# Fitting a nanobody to a bacterial glyoxalase

The starting design is a nanobody (VHH) of 118 residues that rests against a bacterial glyoxalase, using all three CDR loops and part of its framework.

Target sequence: MIIGLGHVAYKVKDLDESLEFYCGKLGLKEAFRLNHENGELMLVYLKVVEGQFIELFPGGIDKGKDEDERIGFKHLCLHVDDIFATLEELKKRGLEIKGQPMMGADGNYQYWIEDPDGNRIELMQIMPGSLQDKAKEL

Starting design: QGQLVESGGGLVQPGGSLRLSCADAGDIDYPYRMAWYRQAPGKERELVARININGFLNYADFVKGRFTISRDNAKSTLYLQMNSLKPEDTAMYYCARTNFGEGGRKYWGQGTRVTVSA

A model of the two together, with the target as the first chain:
């Protein structure tokens, strides 16, 4: 039986830049690192919450392709407790924030950000009575 | 939602420079991903440069430091500074805006022509 989402993984162009974004701006905690047998860094795990992680692999190559219209992985959604307070904190941490959260058709607040490699991230506050809130009973 | 209007194209000699502008007559302070694309005759449209909604920059490999994308949020204007132009840069240049809340729907300008020839 599937019991939850475990992690997502990215191959990143500049690991230090990605760590500053995910840890420095978003506030995630580095959980652990693994090295190859030759001592070179293989990956880093970042804890989101209990049992959920973002995994980063260094050495990504930026091809400059437009990913918007391609079939494939589109975005990560991260839940937040208070989207207005979260955006104010992200501004204080130096993330460029424009505009306001939007109410989506599913009845939740959303706001879009991107990581340094252009990976799309949706911040979402789950609202009482939203479609996702109701779907938790399935 | 405004229209995207490109300007600044023209005829230039190899090694020259041009500055393209893209005015968004709609929302001044809306969190869009903005990009420049180009299309040479008989070729597919290709990404040139992108500025992400948080200000991160991405460039196609063929740019090789010759072009600089920037954005003036107060004027809702996207720029492409093009230096060291080559005949291979000859193309119609398009500004694009992506709205993530619409599943990544792109909105396009009509384009501005860049011709690089002796």
């Amino acid at each position: 039986m599937i019991i939850g989402l475990g992690h997502v993984a990215y191959k990143v162009k500049d690991l230090d830049e990605s760590l500053e974004f995910y840890c420095g701006k978003l506030g995630l905690k580095e959980a652990f690192r693994l090295n190859h047998e030759n001592g070179e860094l293989m990956l880093v795990y970042l804890k989101v919450v209990e049992g959920q992680f973002i995994e980063l692999f260094p050495g990504g190559i930026d091809k400059g392709k437009d990913e918007d219209e391609r079939i494939g992985f589109k975005h990560l959604c991260l839940h937040v407790d208070d989207i207005f307070a979260t955006l104010e904190e992200l501004k204080k941490r130096g993330l460029e924030i424009k505009g306001q959260p939007m109410m989506g058709a599913d009845g939740n607040y959303q706001y879009w950000i991107e990581d340094p490699d252009g990976n799309r991230i949706e911040l979402m506050q789950i609202m009482p009575g939203s479609l996702q809130d109701k779907a938790k009973e399935l | 939602q405004g229209q995207l209007v490109e300007s600044g194209g023209g005829l230039v000699q190899p090694g020259g420079s041009l500055r393209l502008s893209c005015a968004d007559a709609g929302d001044i302070d809306y969190p869009y991903r903005m990009a420049w694309y180009r299309q040479a005759p008989g070729k597919e449209r290709e990404l040139v440069a992108r500025i992400n909604i948080n200000g991160f920059l991405n460039y196609a490999d063929f740019v090789k430091g010759r072009f600089t994308i920037s954005r003036d949020n107060a004027k809702s204007t996207l720029y492409l500074q093009m230096n060291s132009l080559k005949p291979e840069d000859t193309a119609m240049y398009y500004c694009a805006r992506t709205n993530f809340g619409e599943g990544g729907r792109k909105y396009w300008g009509q384009g501005t022509r860049v011709t690089v020839s002796a």

Every structure and binding outcome here is predicted by computation rather than measured. Numbering runs sequentially along each chain, with no antibody scheme, and residues belong to the binder unless marked as the target's.

CDR2 lies along the target strand carrying W112, I113 and E114, and sets F56 against target F21, D115 and P116. In CDR1, R33 forms salt bridges with target D68 and E114. CDR3 lays F100 over target W112, E114 and R120, while K106 pairs with target D66 and D68. Each mutant is made from the best design so far, the incumbent, and compared with it.

## CDR1 and the target's strands

How does binding shift, if at all, with R33->G?

Result: It is predicted to shift downward. Besides its salt bridges, arginine donates a hydrogen bond to the backbone of target G118. Glycine has no side chain to do either job, which probably explains the loss, although the mutant cannot be placed reliably on the target.

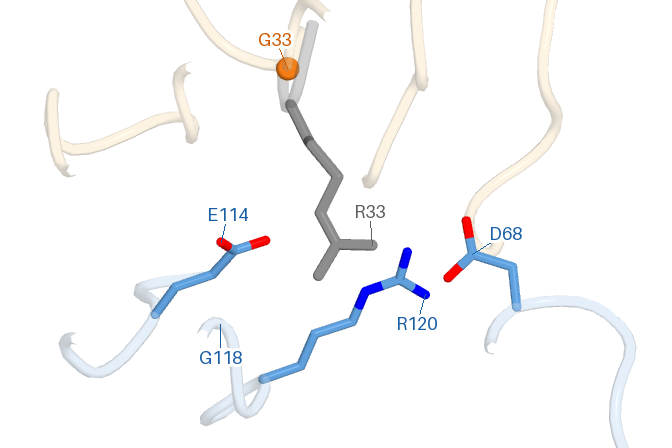
R33->G near target D68, E114, G118 and R120, with the old side chain gray, the new one orange and target residues blue. Each close-up shows one of several predicted models, with close polar atoms joined by dashes; the text follows the consensus of the predictions, so the two can differ.

How does P31->V change affinity for the target?

Result: The prediction leaves it about unchanged. Proline touches target Y111, whereas valine leans on target K98, and the backbone of Y59 gains a hydrogen bond to target K13. One small nonpolar contact seems to stand in for another, and the replacement is not kept.

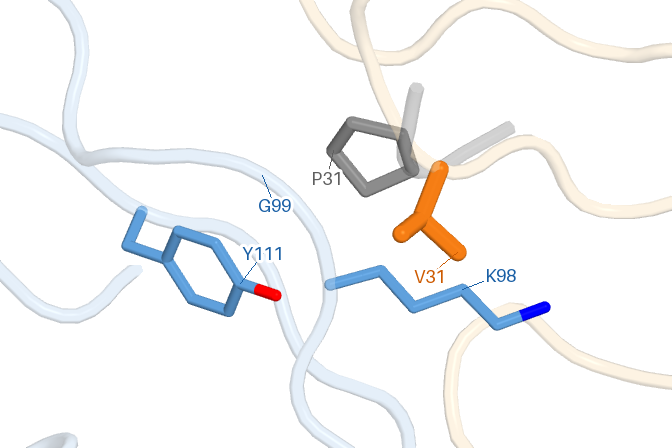
P31->V beside target K98, G99 and Y111.

## CDR2 and the neighbouring loops

Would one expect R33->N with N54->Y to bind less well than the incumbent?

Result: Yes, weaker binding is expected. Asparagine at 33 lacks arginine's reach and charge. Tyrosine at 54 puts a bulky ring where a small amide hydrogen-bonds to the backbone of target E96 and E114. Either could hurt, and no dependable model of the complex emerges.

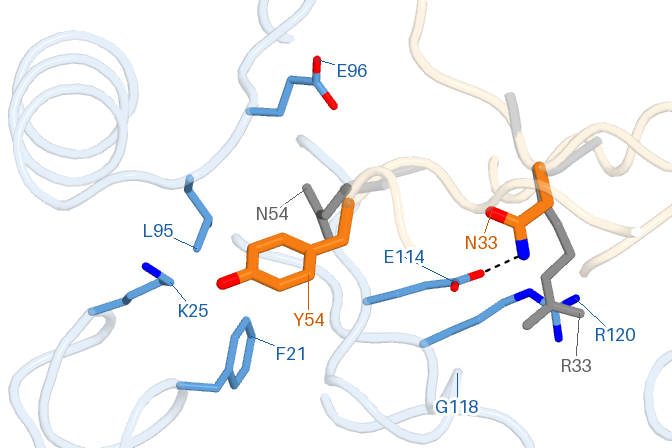
R33->N and N54->Y among target L95, E96, E114, G118 and R120.

Is there any binding benefit from N54->L with N58->D?

Result: None; the pair is a predicted liability. Leucine cannot make the side-chain hydrogen bonds of N54. N58 only grazes target D62 and P116, but aspartate there might be repelled by target D62. The mutant's placement is too uncertain to divide the blame.

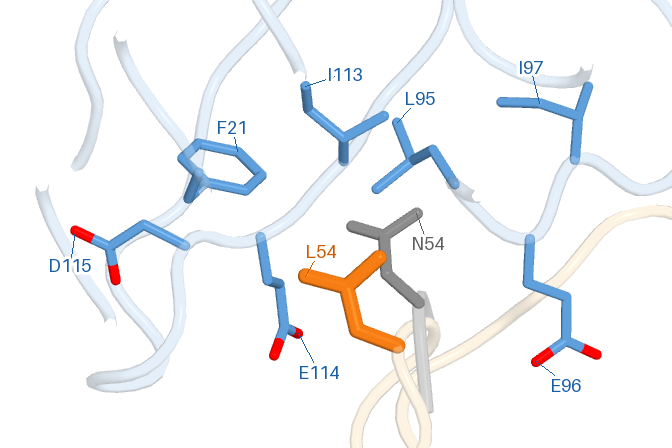
N54->L with target L95, E96, I113, E114 and D115.

Does F56->M compromise binding?

Result: Yes, predicted binding is compromised. Phenylalanine presents a flat, rigid face to target F21 and P116. Methionine is also hydrophobic, but its flexible chain may be a poor substitute for a ring. Its own contacts remain unresolved.

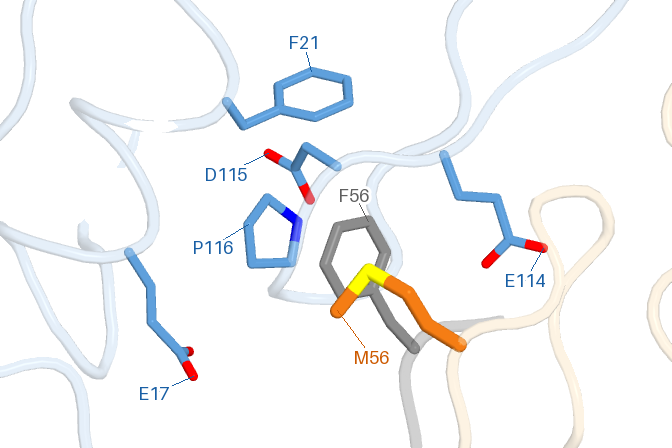
F56->M near target E17, F21, D115 and P116.

Is P31->W with T98->Y an improvement or a regression in binding?

Result: Neither; it is computed to be on par, and the incumbent stays. Tryptophan gives up proline's contact with target Y111 and finds no lasting partner. In CDR3, tyrosine trades threonine's hydrogen bond to target D68 for one to target R120 and lies against both residues. Gains and losses may cancel.

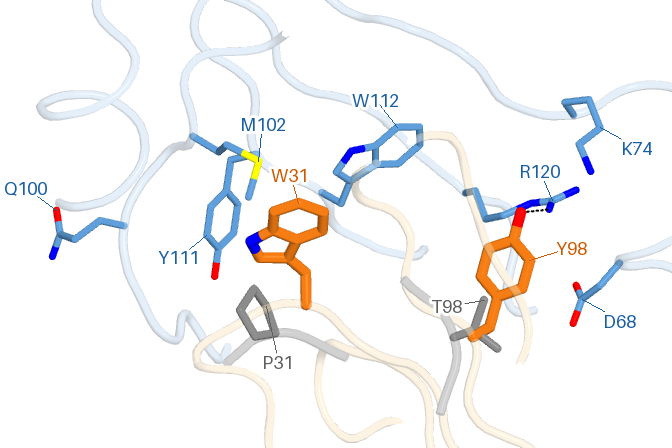
P31->W and T98->Y with target D68, Y111, W112 and R120.

Which way, if any, does binding move with N54->L alone?

Result: It moves downward in the prediction, so this replacement is costly even without N58->D. Asparagine nestles against target L95 and I113 while bonding to the target backbone. Leucine yields no trustworthy pose despite those nonpolar neighbours, which suggests that the amide's hydrogen bonds matter more than added hydrophobicity.

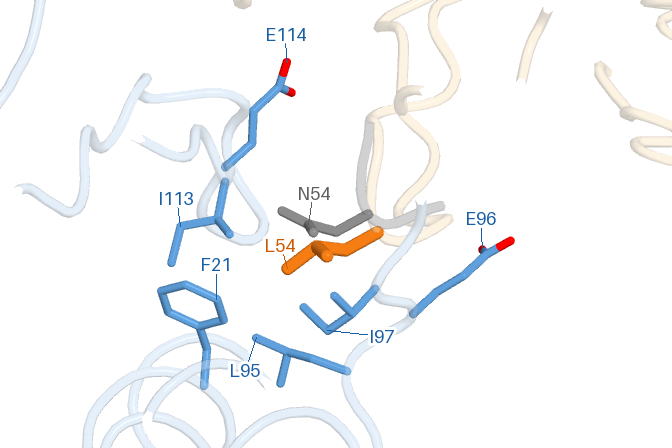
N54->L beside target L95, E96, I113 and E114.

What do F56->Y and G101->A together do to affinity?

Result: They leave predicted affinity about the same, and the pair is not kept. Tyrosine stays against target F21 and P116 and exchanges contact with target D115 for target E17. In CDR3, alanine skims target Q110 and W112 much as glycine does, and brushes target M102.

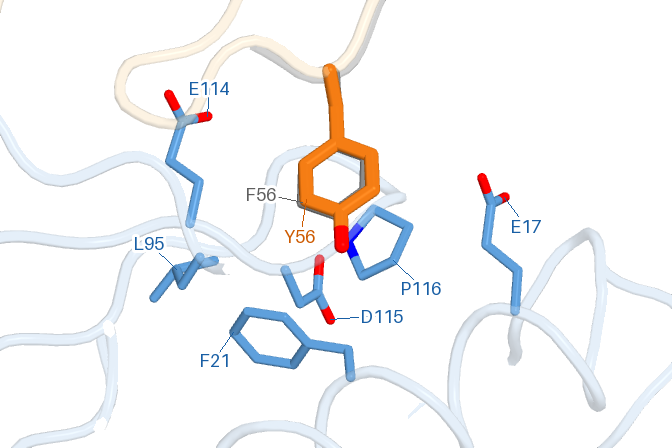
F56->Y with target E17, F21, D115 and P116.

Should F56->I be expected to bind less well than the incumbent?

Result: Yes, weaker binding is predicted. Isoleucine is branched and aliphatic, and like methionine it gives no convincing bound arrangement. The patch at target F21 and P116 appears to prefer an aromatic ring.

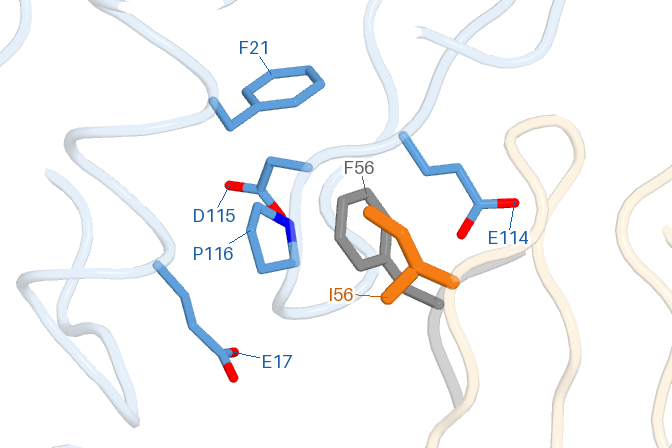
F56->I near target E17, F21, D115 and P116.

Does F56->Y alone bring any binding benefit?

Result: Yes, a predicted benefit, and this mutant becomes the incumbent. The ring remains on target F21 and P116 and now reaches target E17, a polar neighbour that may suit its hydroxyl. Elsewhere, D61 gains a backbone-to-backbone hydrogen bond with target D62, while the hydrogen bonds from G55 to target E96 and from T98 to target D68 disappear. By inference, G101->A offsets this benefit in the earlier pair, though its faint contacts do not show why.

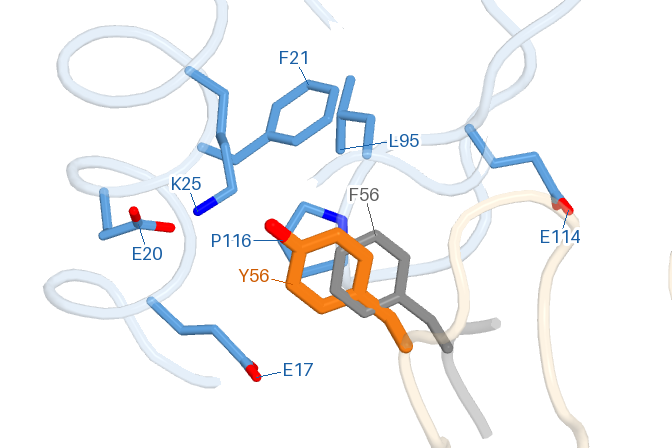
F56->Y among target E17, E20, F21, K25 and P116.

## CDR3 and the strand beside CDR2

Does G103->I harm binding?

Result: No, modelled binding is intact but no better, so the incumbent stays. Neither glycine nor isoleucine holds a consistent contact here, so the added hydrophobic surface presumably has nothing to work on.

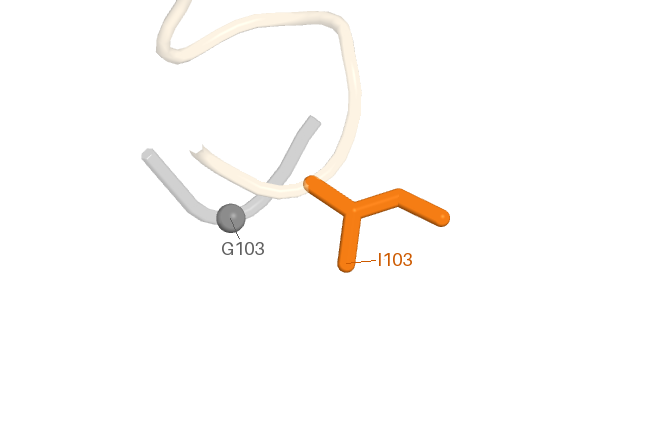
G103->I, with the old binder laid onto the new pose and no target residue close enough to draw.

For binding, is I53->T a step forward or back from the incumbent?

Result: Neither; it is predicted to perform on par and is set aside. Threonine loses isoleucine's contact with target W112 but still touches target I113 and E114. The hydrogen bond to target E114 comes from the binder's backbone and survives, which may explain the tolerance.

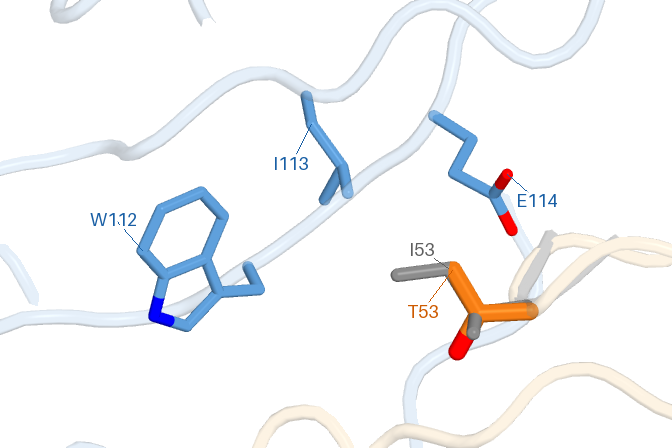
I53->T against target W112, I113 and E114.

## Around target D68, E114 and R120

How does binding respond, if at all, to G104->E?

Result: It shows no clear shift in the prediction, and glycine is retained. Glycine scarcely reaches target R120, whereas glutamate forms salt bridges with target K74 and R120. It also comes close to target D68, and that repulsion may cancel the attraction.

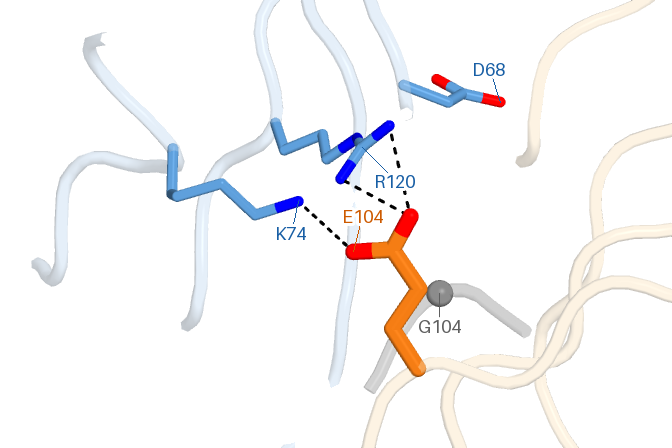
G104->E near target D68, K74 and R120.

How does R33->K alter affinity?

Result: It lowers predicted affinity sharply, and no reliable pose is found. Lysine keeps the positive charge, so charge alone is evidently insufficient. Arginine's longer side chain ends in a flat group that donates hydrogen bonds in several directions, probably what it takes to link target D68, E114 and the G118 backbone at once.

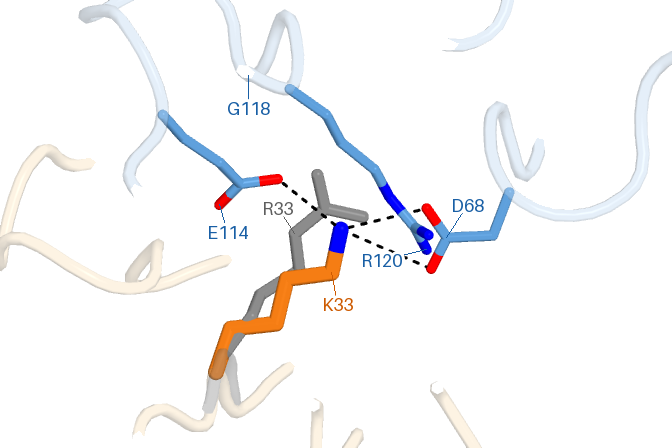
R33->K with target D68, E114, G118 and R120.

Is the mutant with F100->L and G104->D expected to bind less well than the incumbent?

Result: Yes, its predicted binding is weaker. Leucine keeps phenylalanine's contacts with target W112, E114 and R120, and aspartate adds a salt bridge to target R120. Farther off, the incumbent's salt bridge from E44 to target K65 is lost, as is the hydrogen bond from N52 to the backbone of target D115. Those losses may outweigh the gain, but neither replacement can be singled out.

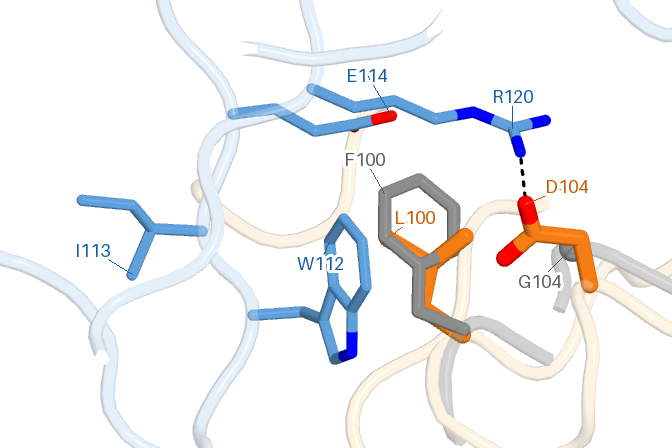
F100->L and G104->D beside target W112, E114 and R120.

Does binding gain anything from F100->L with K106->R?

Result: Yes, a gain is predicted, and both replacements join Y56 in the new incumbent. Leucine touches the same residues as phenylalanine, and arginine keeps lysine's salt bridges to target D66 and D68. In CDR1, D29 and Y30 settle against target K98, with D29 forming a salt bridge, while P31 leaves target Y111. The bridge from E44 to target K65 breaks here too, so that loss alone is unlikely to explain the previous result. Arginine may suit the clustered acids, but the contacts do not settle the cause, and the credit belongs to the pair.

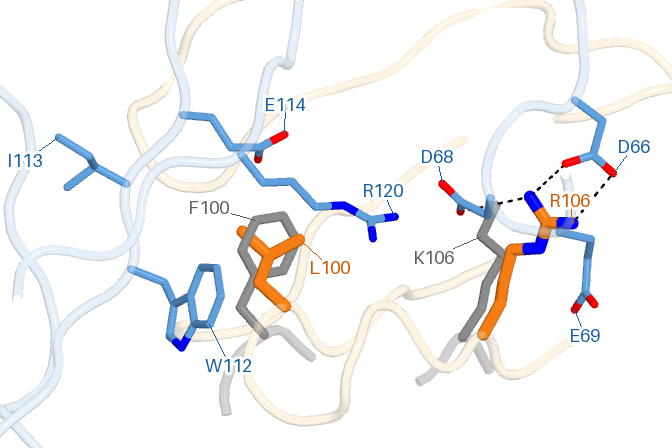
F100->L and K106->R with target D66, D68, E69, W112, E114 and R120.

Does I53->T compromise binding in this incumbent?

Result: No, it strengthens predicted binding and is carried forward. As before, threonine gives up target W112 and keeps its hold on target I113 and E114. This time P31 comes to rest on target Y111 and W112, and E44 forms a salt bridge with target R70, while D29 and Y30 release target K98. The smaller side chain may leave room for CDR1 to settle differently. A neutral replacement can apparently become useful once other positions change.

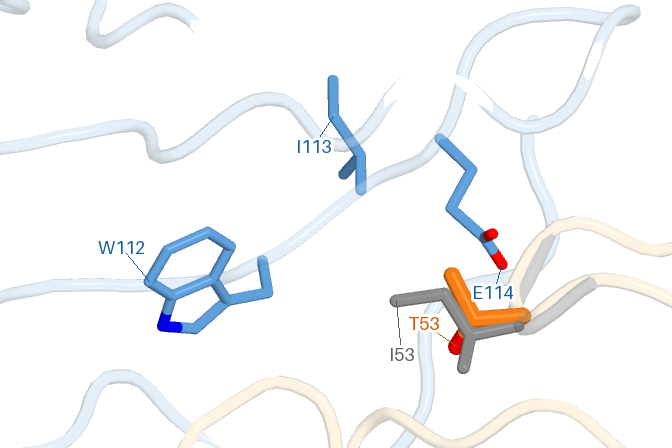
I53->T alongside target W112, I113 and E114.

In binding terms, does R33->W improve on the incumbent or fall behind it?

Result: It is predicted to fall far behind. Tryptophan is bulky and uncharged, so it cannot reproduce the salt bridges to target D68 and E114, and its pose remains uncertain. Removing the positive charge near target R120 seems to be little compensation.

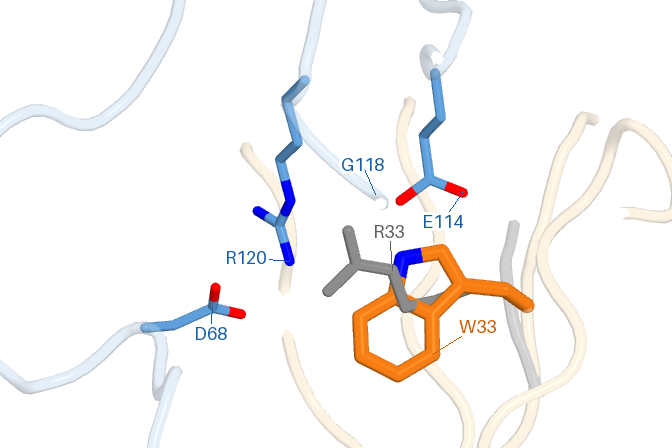
R33->W near target D68, E114, G118 and R120.

## The whole interface

The best design carries I53->T, F56->Y, F100->L and K106->R. It is predicted to bind far better than the starting design, with moderate confidence in the modelled interface.

Final design: QGQLVESGGGLVQPGGSLRLSCADAGDIDYPYRMAWYRQAPGKERELVARINTNGYLNYADFVKGRFTISRDNAKSTLYLQMNSLKPEDTAMYYCARTNLGEGGRRYWGQGTRVTVSA

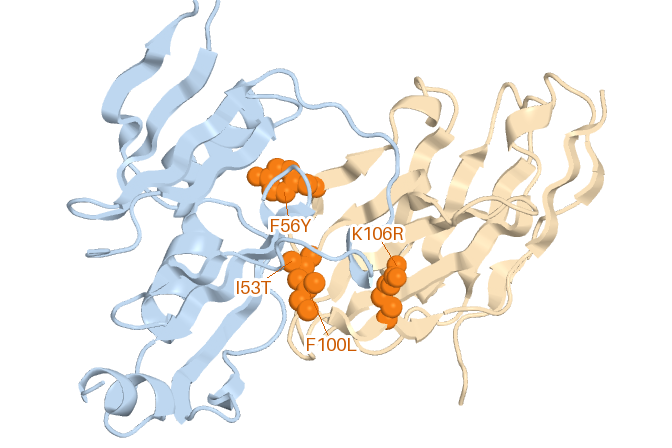
The final complex, with the target pale blue, the binder pale orange and the side chains that differ from the start as orange spheres.

The predictions favor a binder that meets this target's acids with arginine. R33 spans target D68 and E114, and every mutant lacking it fares worse. R106 engages target D66, D68 and E69, supported by R45 in the framework. Leucine at 100 covers target W112, E114 and R120, though its benefit appears only in combination with R106.

In CDR2, they favor a small amide at 54 to hydrogen-bond with the target backbone, and an aromatic ring at 56, preferably tyrosine, against target E17, F21 and P116. Position 53 bonds to target E114 through its backbone and accepts isoleucine or threonine, with threonine preferred once L100 and R106 are present.

The predictions argue against replacing R33, even with lysine, and against leucine at 54 or methionine and isoleucine at 56. They show no advantage from bulk at 103 or an acid at 104, where a new salt bridge is not enough to improve predicted binding.